# Editing a nanobody against the helical surface of a cytoplasmic protein

A glutamate set among methionine, tyrosine and isoleucine side chains was the most distinctive residue of the site, a negative charge on an otherwise rather nonpolar stretch of helix. It belonged to a target known simply as cytoplasmic protein, of which the sequence here may be a single domain.

Target sequence: MKTPLNMLHDIVAQISEGTTLLEMIYINTEEMNEETDCALTCIIRSFDKTSEIAYAYIEELAKNEKAAPSHRRKYN

Starting nanobody sequence: QVQLQESGGGLVQPGGSLRLSCAASGFTFSKHNMYWVRQAPEKGLEWVSTIDGVTGQTYYKDSVKGRFTVSRDNAKNTLYLQMNSLKPEDAAQYYCATALIENGKLVRYRGQGTQVTVSS

Folding the sequences together gives this model.
Amino acid sequence: MKTPLNMLHDIVAQISEGTTLLEMIYINTEEMNEETDCALTCIIRSFDKTSEIAYAYIEELAKNEKAAPSHRRKYN
Amino acid sequence: QVQLQESGGGLVQPGGSLRLSCAASGFTFSKHNMYWVRQAPEKGLEWVSTIDGVTGQTYYKDSVKGRFTVSRDNAKNTLYLQMNSLKPEDAAQYYCATALIENGKLVRYRGQGTQVTVSS
């Protein structure tokens, strides 16, 4: 049932969950030492970059799935 | 300028309901997680609920699960918190919040808050 495109969407959702939980910790922490702040920022940036890459692949796969098959469309 | 403006607070009786709103501007609202946090007098900040900007998935503090519902309207740049079955322990100043990465750093934003009072 899962296509590669659907699997990539699932991966993005999972990454987003991780980002959300890290941000929740950040939002709810009034005092945070500089080392922890930097670590959270770096991890969140890394997850954001990973999502960006995954969306690039999602776009490529979506174009391939939705591309009109020019040879088959001739009978249309 | 990031701006967050909460509204909808007030006085209710135990078991009552309130709907909070948060008008957001100055950032791409639809791409960002949004948070509700609260603070009672002489207490620390307490996380209440989260809605994920990418998936729309919602998360709740255990003590509010089943009673509170977070939602968003991306067309209106507005975050909502429906609070049902309110208890005295829910009384607090409620804030909406987000975090943005600006110039390589994570930056917290929070509104001025709206007061929720539950009379016994």
């Amino acid at each position: 049932m899962k296509t590669p495109l659907n699997m990539l969407h699932d991966i993005v959702a999972q990454i987003s969950e991780g980002t959300t939980l890290l941000e929740m910790i950040y939002i709810n922490t009034e005092e945070m030492n500089e080392e922890t702040d930097c670590a959270l920022t770096c991890i969140i940036r890394s997850f954001d970059k990973t999502s960006e890459i995954a969306y690039a692949y999602i776009e490529e796969l979506a174009k391939n799935e939705k591309a009109a098959p020019s040879h088959r469309r001739k009978y249309n | 300028q990031v701006q967050l403006q909460e509204s909808g607070g007030g006085l209710v009786q135990p078991g009552g309901s309130l709907r909070l709103s948060c008008a957001a501007s100055g950032f791409t609202f639809s791409k960002h997680n949004m948070y509700w946090v609260r603070q009672a007098p002489e207490k620390g900040l307490e996380w209440v609920s989260t809605i994920d900007g990418v998936t729309g998935q919602t998360y709740y503090k255990d003590s509010v699960k089943g009673r509170f519902t977070v939602s968003r309207d991306n067309a209106k740049n507005t975050l909502y918190l429906q609070m049902n079955s309110l208890k005295p322990e829910d009384a607090a100043q409620y804030y909406c919040a987000t975090a943005l990465i600006e110039n390589g750093k994570l930056v917290r934003y929070r509104g001025q808050g709206t007061q929720v009072t539950v009379s016994s």

All structures and binding outcomes were computed, and none was tested by experiment. Residues are numbered sequentially along each chain, without an antibody numbering scheme.

In the starting model, that glutamate, target E23, accepted hydrogen bonds from N33 and Y35 in the binder's CDR1. CDR2 lay along target A13, S16, E17 and T20, while framework W47 rested on target M24. CDR3 covered target Y26 and I27 and reached across to T41, I44 and R45.

## Round 1: V107->N + R108->Y

The CDR3 edits V107->N + R108->Y were predicted to destabilize the complex. Binder R108 had lain against target Y26 and hydrogen-bonded to the backbone of Y26 and T29, whereas binder V107 only grazed Y26. The variant could not be placed reliably, so its contacts were unknown, and neither edit could be blamed alone. The starting design was retained.

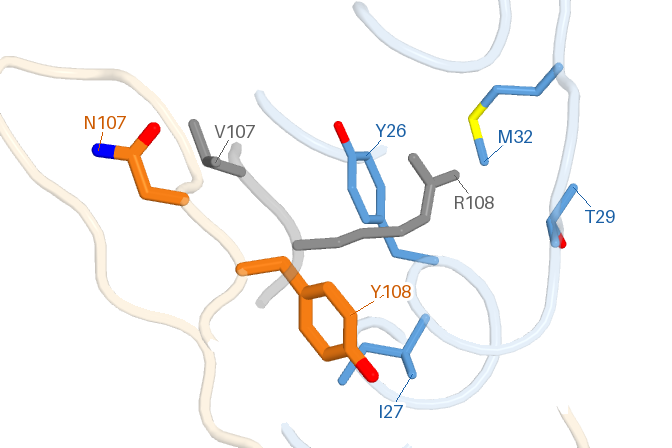
Binder edits V107->N + R108->Y, with old side chains in gray, new ones in orange, and target Y26, I27, T29 and M32 in blue. These views use one predicted model apiece and draw its polar contacts as dashes; the text follows the consensus of the predictions, so the two can differ.

## Round 2: L106->W + V107->N

Computed binding went down with L106->W + V107->N, and the pair was discarded. Binder L106 had nestled among target Y26, T41 and I44, with a backbone hydrogen bond to Y26. No dependable pose emerged for the variant. Tryptophan may have been too bulky there, although V107->N, shared with the previous round, was an equally plausible cause.

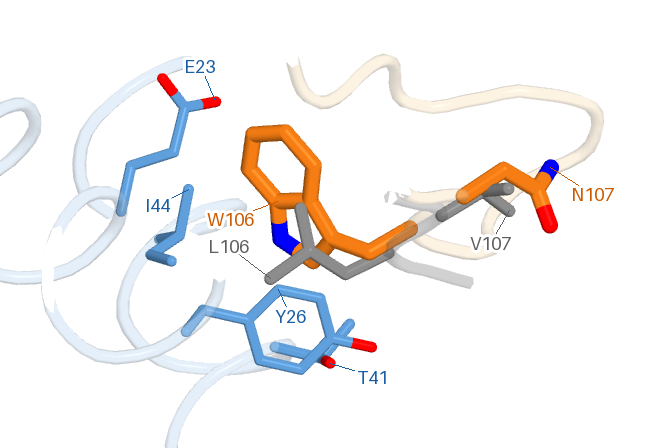
Binder edits L106->W + V107->N beside target E23, Y26, T41 and I44.

## Round 3: V54->W + L106->V

With V54->W + L106->V, predicted binding stayed about level. In CDR2, binder W54 touched target Y55, where valine had touched S16. The shorter binder V106 still met target Y26, T41 and I44 but lost the backbone hydrogen bond, and binder I101 gained contact with target D48. The edits may each have been neutral or may have offset one another, and neither was kept.

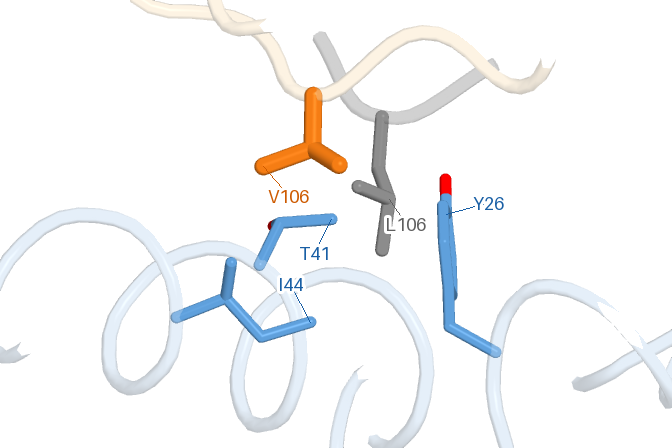
Binder edit L106->V with target Y26, T41 and I44.

## Round 4: T55->G

The CDR2 edit T55->G made no appreciable difference to computed binding. Binder T55 had leaned on target A13, whereas glycine made no lasting contact, and binder T50 also lost its contact with target T20. These interactions apparently contributed little in this setting. Threonine stayed in place.

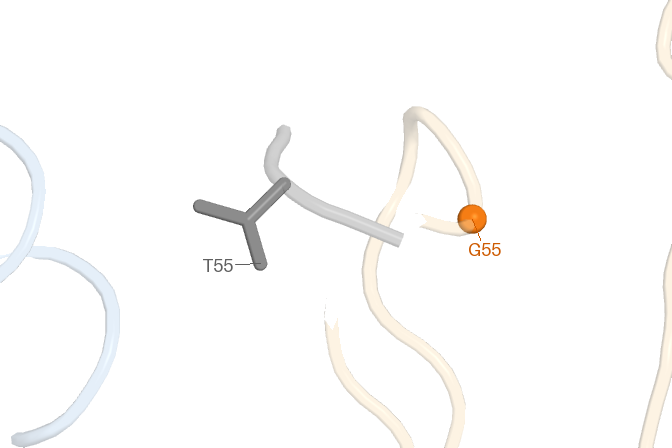
Binder edit T55->G, with the old binder laid onto the new pose and no target residue near enough to draw.

## Round 5: T98->V + A99->K

The variant carrying T98->V + A99->K was predicted to bind far more weakly and was dropped. In CDR3, binder T98 had brushed target I27, and binder A99 had sat just within reach of target E23, Y26 and I27. The variant had no trustworthy pose. Lysine might in principle pair with E23, but fitting a long, charged chain beside Y26 and I27 may have cost more than it returned. The effect of T98->V was not separated out.

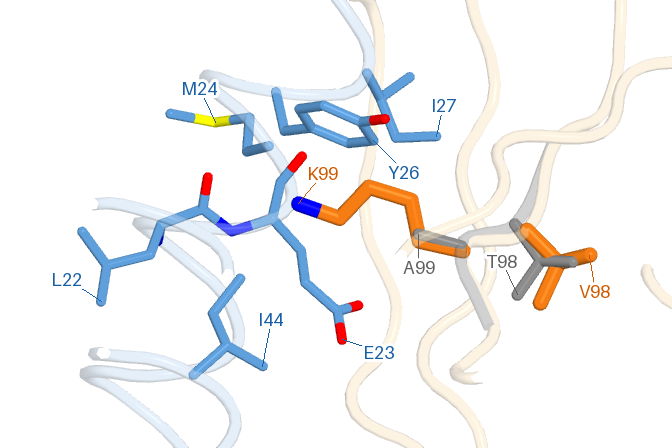
Binder edits T98->V + A99->K, laid onto the earlier design's pose, near target E23, Y26, I27 and I44.

## Round 6: Y59->F

Y59->F left the predicted stability of the complex essentially unchanged. Phenylalanine at this CDR2 position lay against target E17 and T20 just as tyrosine had, suggesting that the ring supplied the contact and the hydroxyl was dispensable at this stage. The edit was not carried forward.

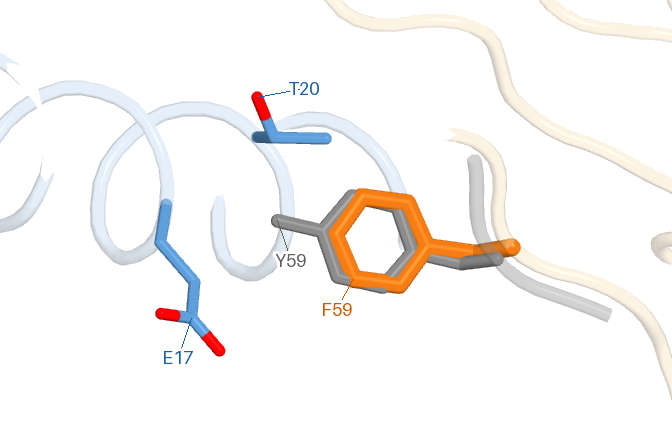
Binder edit Y59->F next to target E17 and T20.

## Round 7: Y35->R + T98->G

Together, Y35->R + T98->G lowered computed binding. Binder Y35 had hydrogen-bonded to target E23 while its ring met E23, M24 and I27, and binder T98 had been marginal to the interface. The variant's position on the target was uncertain. Losing the ring or loosening CDR3 with glycine could each have been responsible. The starting sequence remained the best design so far.

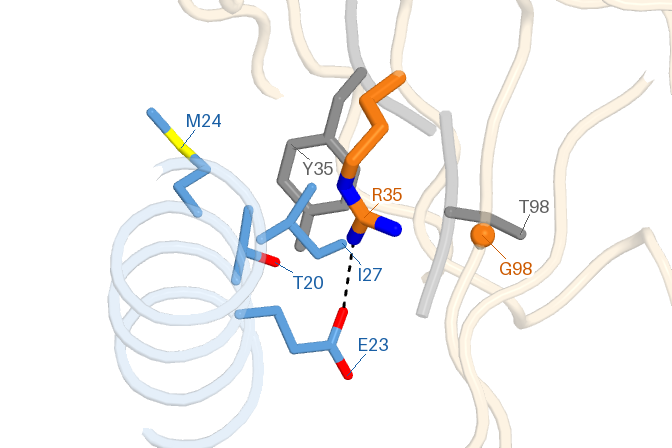
Binder edits Y35->R + T98->G with target T20, E23, M24 and I27.

## Round 8: D52->N + A99->V

The pair D52->N + A99->V was predicted to stabilize the complex and gave the new best design so far. In CDR2, binder N52 preserved the aspartate's hydrogen bonds to target S16 and T20 and added a bond to the S16 backbone, consistent with an amide's ability to donate as well as accept. Binder V99 settled against target E23, Y26 and I27, which alanine had scarcely reached. Binder T50 shifted from target T20 to M24, which binder Y59 now also touched. Better hydrogen bonding and fuller packing were both plausible causes, but their shares could not be separated.

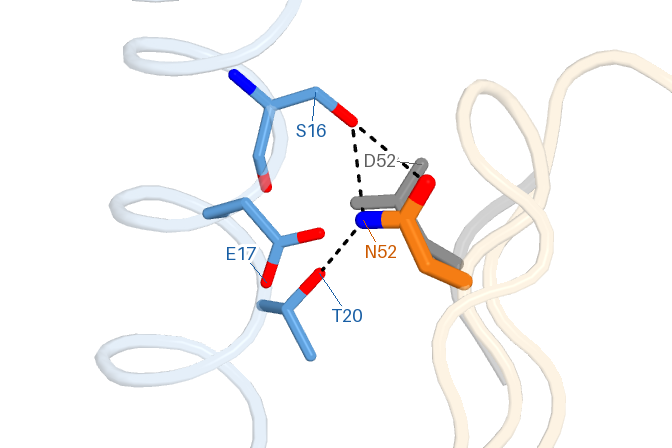
Binder edit D52->N beside target S16, E17 and T20.

## Round 9: G104->S

Computed binding held steady after G104->S in CDR3. Glycine had only skimmed target T41 and R45, whereas serine lay against R45 and hydrogen-bonded to it, and binder I101 picked up target D48. The new bond brought no evident benefit, perhaps because it merely replaced bonds to water, and the edit was set aside.

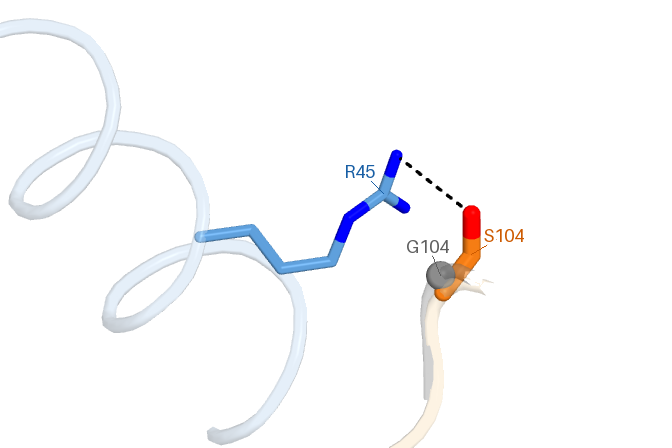
Binder edit G104->S with target R45.

## Round 10: Q57->K + V99->K

Q57->K + V99->K was predicted to destabilize the complex severely, and both edits were rejected. Binder Q57 in CDR2 had hardly touched target E17, but binder V99 had fitted against target E23, Y26 and I27. No reliable arrangement was found for the variant. Lysine at position 99 had now accompanied a large loss with different partner edits, which implicated it, although it was never tested alone.

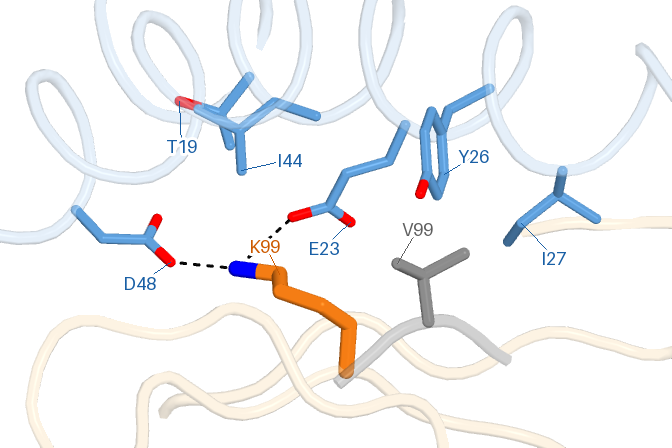
Binder edit V99->K among target T19, E23, Y26, I27, I44 and D48.

## Round 11: G104->Y

The G104->Y variant was predicted to bind about as tightly as the best design so far. Tyrosine rested against target R45, which glycine had only grazed. Since neither a small polar side chain nor a large aromatic one changed the outcome, this position appeared permissive. Glycine was retained.

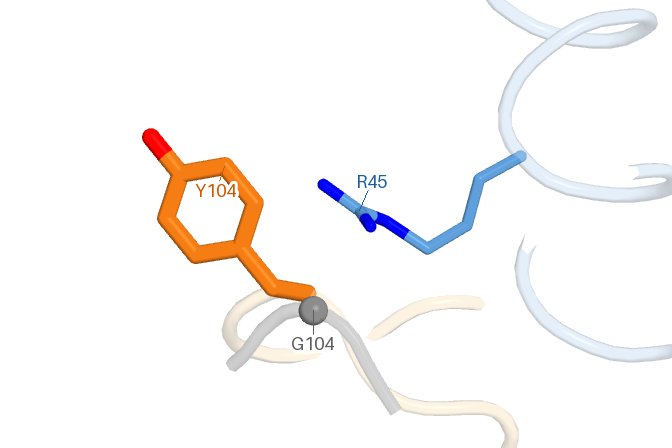
Binder edit G104->Y next to target R45.

## Round 12: Y35->R

On its own, Y35->R sent computed binding down and was not adopted. Arginine touched target I27 but lost the tyrosine's hydrogen bond to target E23 and formed no salt bridge in its place. CDR3 suffered too: binder V99 lost contact with target Y26, binder L106 lost its backbone hydrogen bond to Y26, and binder R108 lost its bond to the backbone of target T29. The tyrosine therefore seemed to help seat the neighboring loop as well.

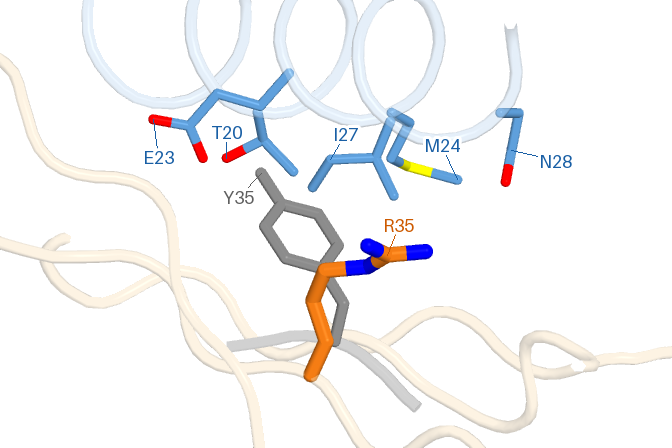
Binder edit Y35->R with target T20, E23, M24, I27 and N28.

## Round 13: R108->K

R108->K had little effect on predicted binding. Lysine reproduced the arginine's hydrogen bonds to the backbone of target Y26 and T29 and extended its packing from Y26 to I27, while binder Y59 lost contact with target M24. One long cationic side chain apparently stood in for another, and the edit was not kept.

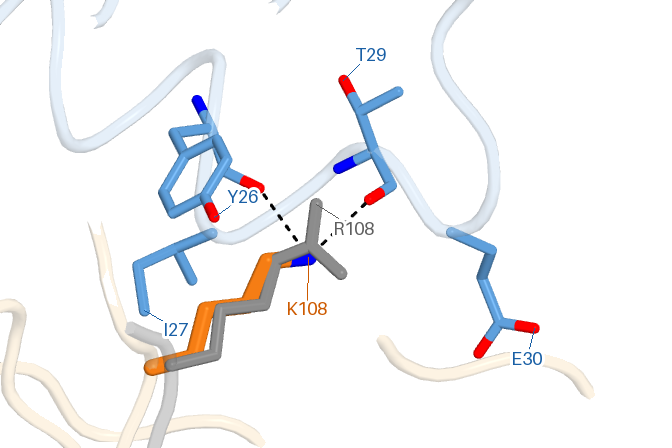
Binder edit R108->K beside target Y26, I27, T29 and E30.

## Round 14: N33->R + Q57->N

With N33->R + Q57->N, the nanobody was predicted to bind more weakly. Binder N33 had hydrogen-bonded to target T20 and E23. Arginine instead lay across T19, T20 and E23 and formed salt bridges with E23 and D48. Binder N57 met and hydrogen-bonded to target E17, which glutamine had scarcely reached. These apparently richer contacts did not explain the loss, though the compact asparagine at position 33 may have fitted better than a bulky cation. Both edits were discarded.

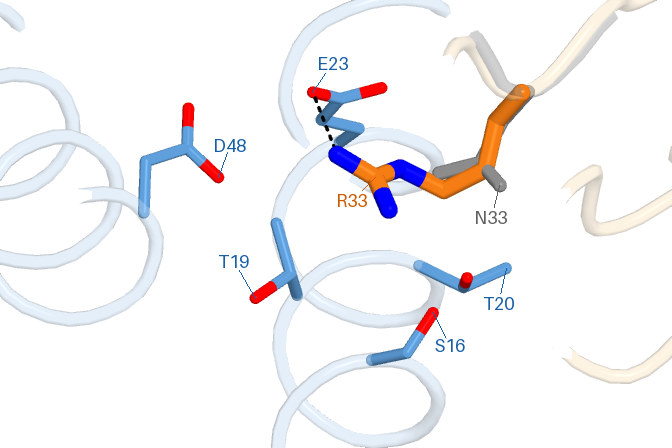
Binder edit N33->R with target S16, T19, T20, E23 and D48.

## Round 15: R108->M

Computed binding went up with R108->M, which was carried forward. Methionine gave up the hydrogen bonds to the backbone of target Y26 and T29 and only brushed Y26 and I27, while binder I101 gained contact with target T41. The contacts offered no clear explanation. Because arginine and lysine had performed alike, one possibility was that holding a charge beside this nonpolar patch cost more than the hydrogen bonds repaid.

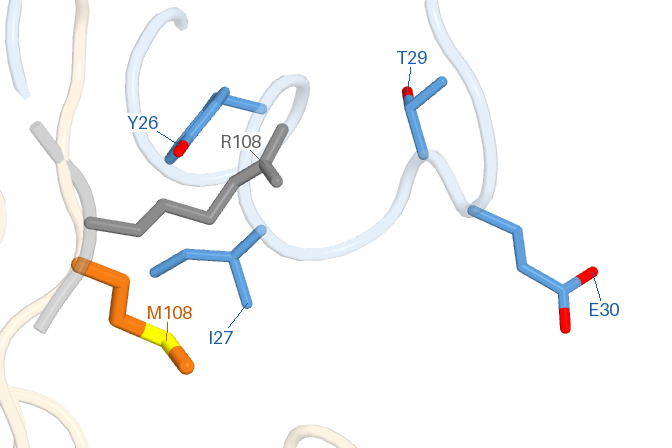
Binder edit R108->M beside target Y26, I27, T29 and E30.

## Round 16: G53->H + K105->S

The design bearing G53->H + K105->S was predicted to bind more tightly and became the best design so far. Binder position 53 in CDR2 made no persistent target contact before or after, and position 105 in CDR3 continued merely to skim target T41. Binder V54 did gain contact with target A13. An indirect effect on loop shape or charge was conceivable, but neither edit could be credited individually.

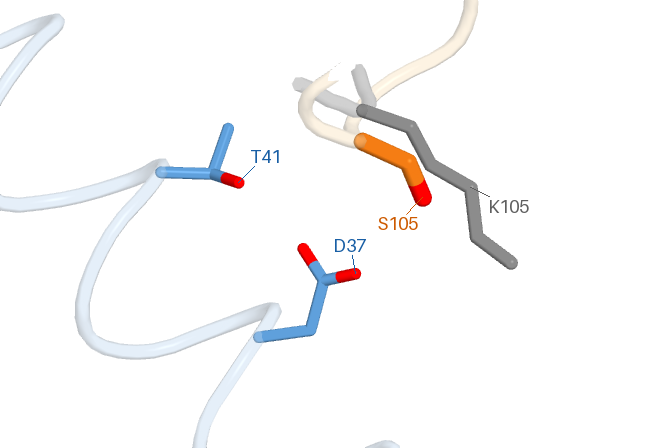
Binder edit K105->S near target D37 and T41.

## Round 17: Y35->L

Y35->L was predicted to destabilize the complex, so tyrosine was retained. Leucine lost both the hydrogen bond and the packing with target E23 and barely reached I27, although binder N52 gained packing against target S16. Taken with the arginine variant, this suggested that neither positive charge nor hydrophobicity alone could replace a ring that presented a hydroxyl to E23.

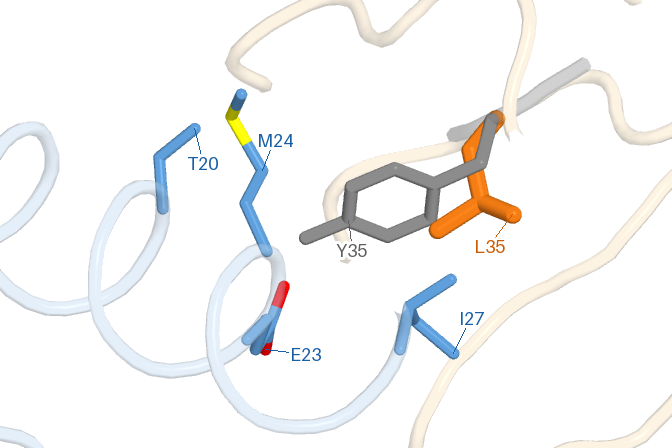
Binder edit Y35->L with target T20, E23, M24 and I27.

## The resulting design

The best design overall combined D52->N + G53->H + A99->V + K105->S + R108->M. It was predicted to bind far more tightly than the starting nanobody, although confidence in its modelled interface was only moderate.

Final sequence: QVQLQESGGGLVQPGGSLRLSCAASGFTFSKHNMYWVRQAPEKGLEWVSTINHVTGQTYYKDSVKGRFTVSRDNAKNTLYLQMNSLKPEDAAQYYCATVLIENGSLVMYRGQGTQVTVSS

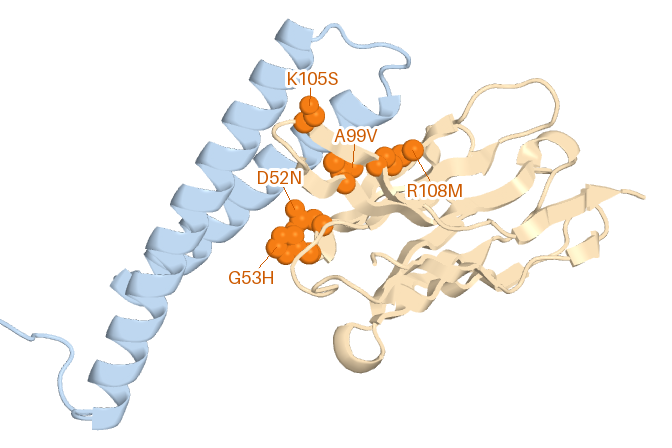
The whole final complex, with the target in pale blue, the binder in pale orange and side chains that differ from the start as orange spheres.

## What the predictions favored

At the center of the site, the predictions favored neutral hydrogen-bonding partners for target E23: asparagine at binder position 33 and, on firmer evidence, tyrosine at 35. Nonpolar contacts surrounded them, with binder W47 on target M24 and I27, a compact valine at binder 99 against target Y26 and I27, and the aliphatic binder I101 and L106 reaching target I44. Asparagine at binder 52 suited target S16 and T20, though its benefit was seen only together with V99. Binder W47 and I101 were never edited, so their importance rested on contacts alone.

Toward the edges, the models preferred methionine to arginine or lysine at binder 108, and favored H53 and S105 as a pair. Binder positions 55, 59 and 104 tolerated the edits tried. The changes to avoid were replacing binder Y35 and, judging from paired edits, introducing lysine at 99, with more tentative warnings against arginine at 33, tryptophan at 106 and asparagine at 107. Every variant that introduced a long, positively charged side chain at binder 33, 35 or 99 was predicted to bind more weakly, so the predictions favored meeting target E23 with close-fitting, uncharged side chains.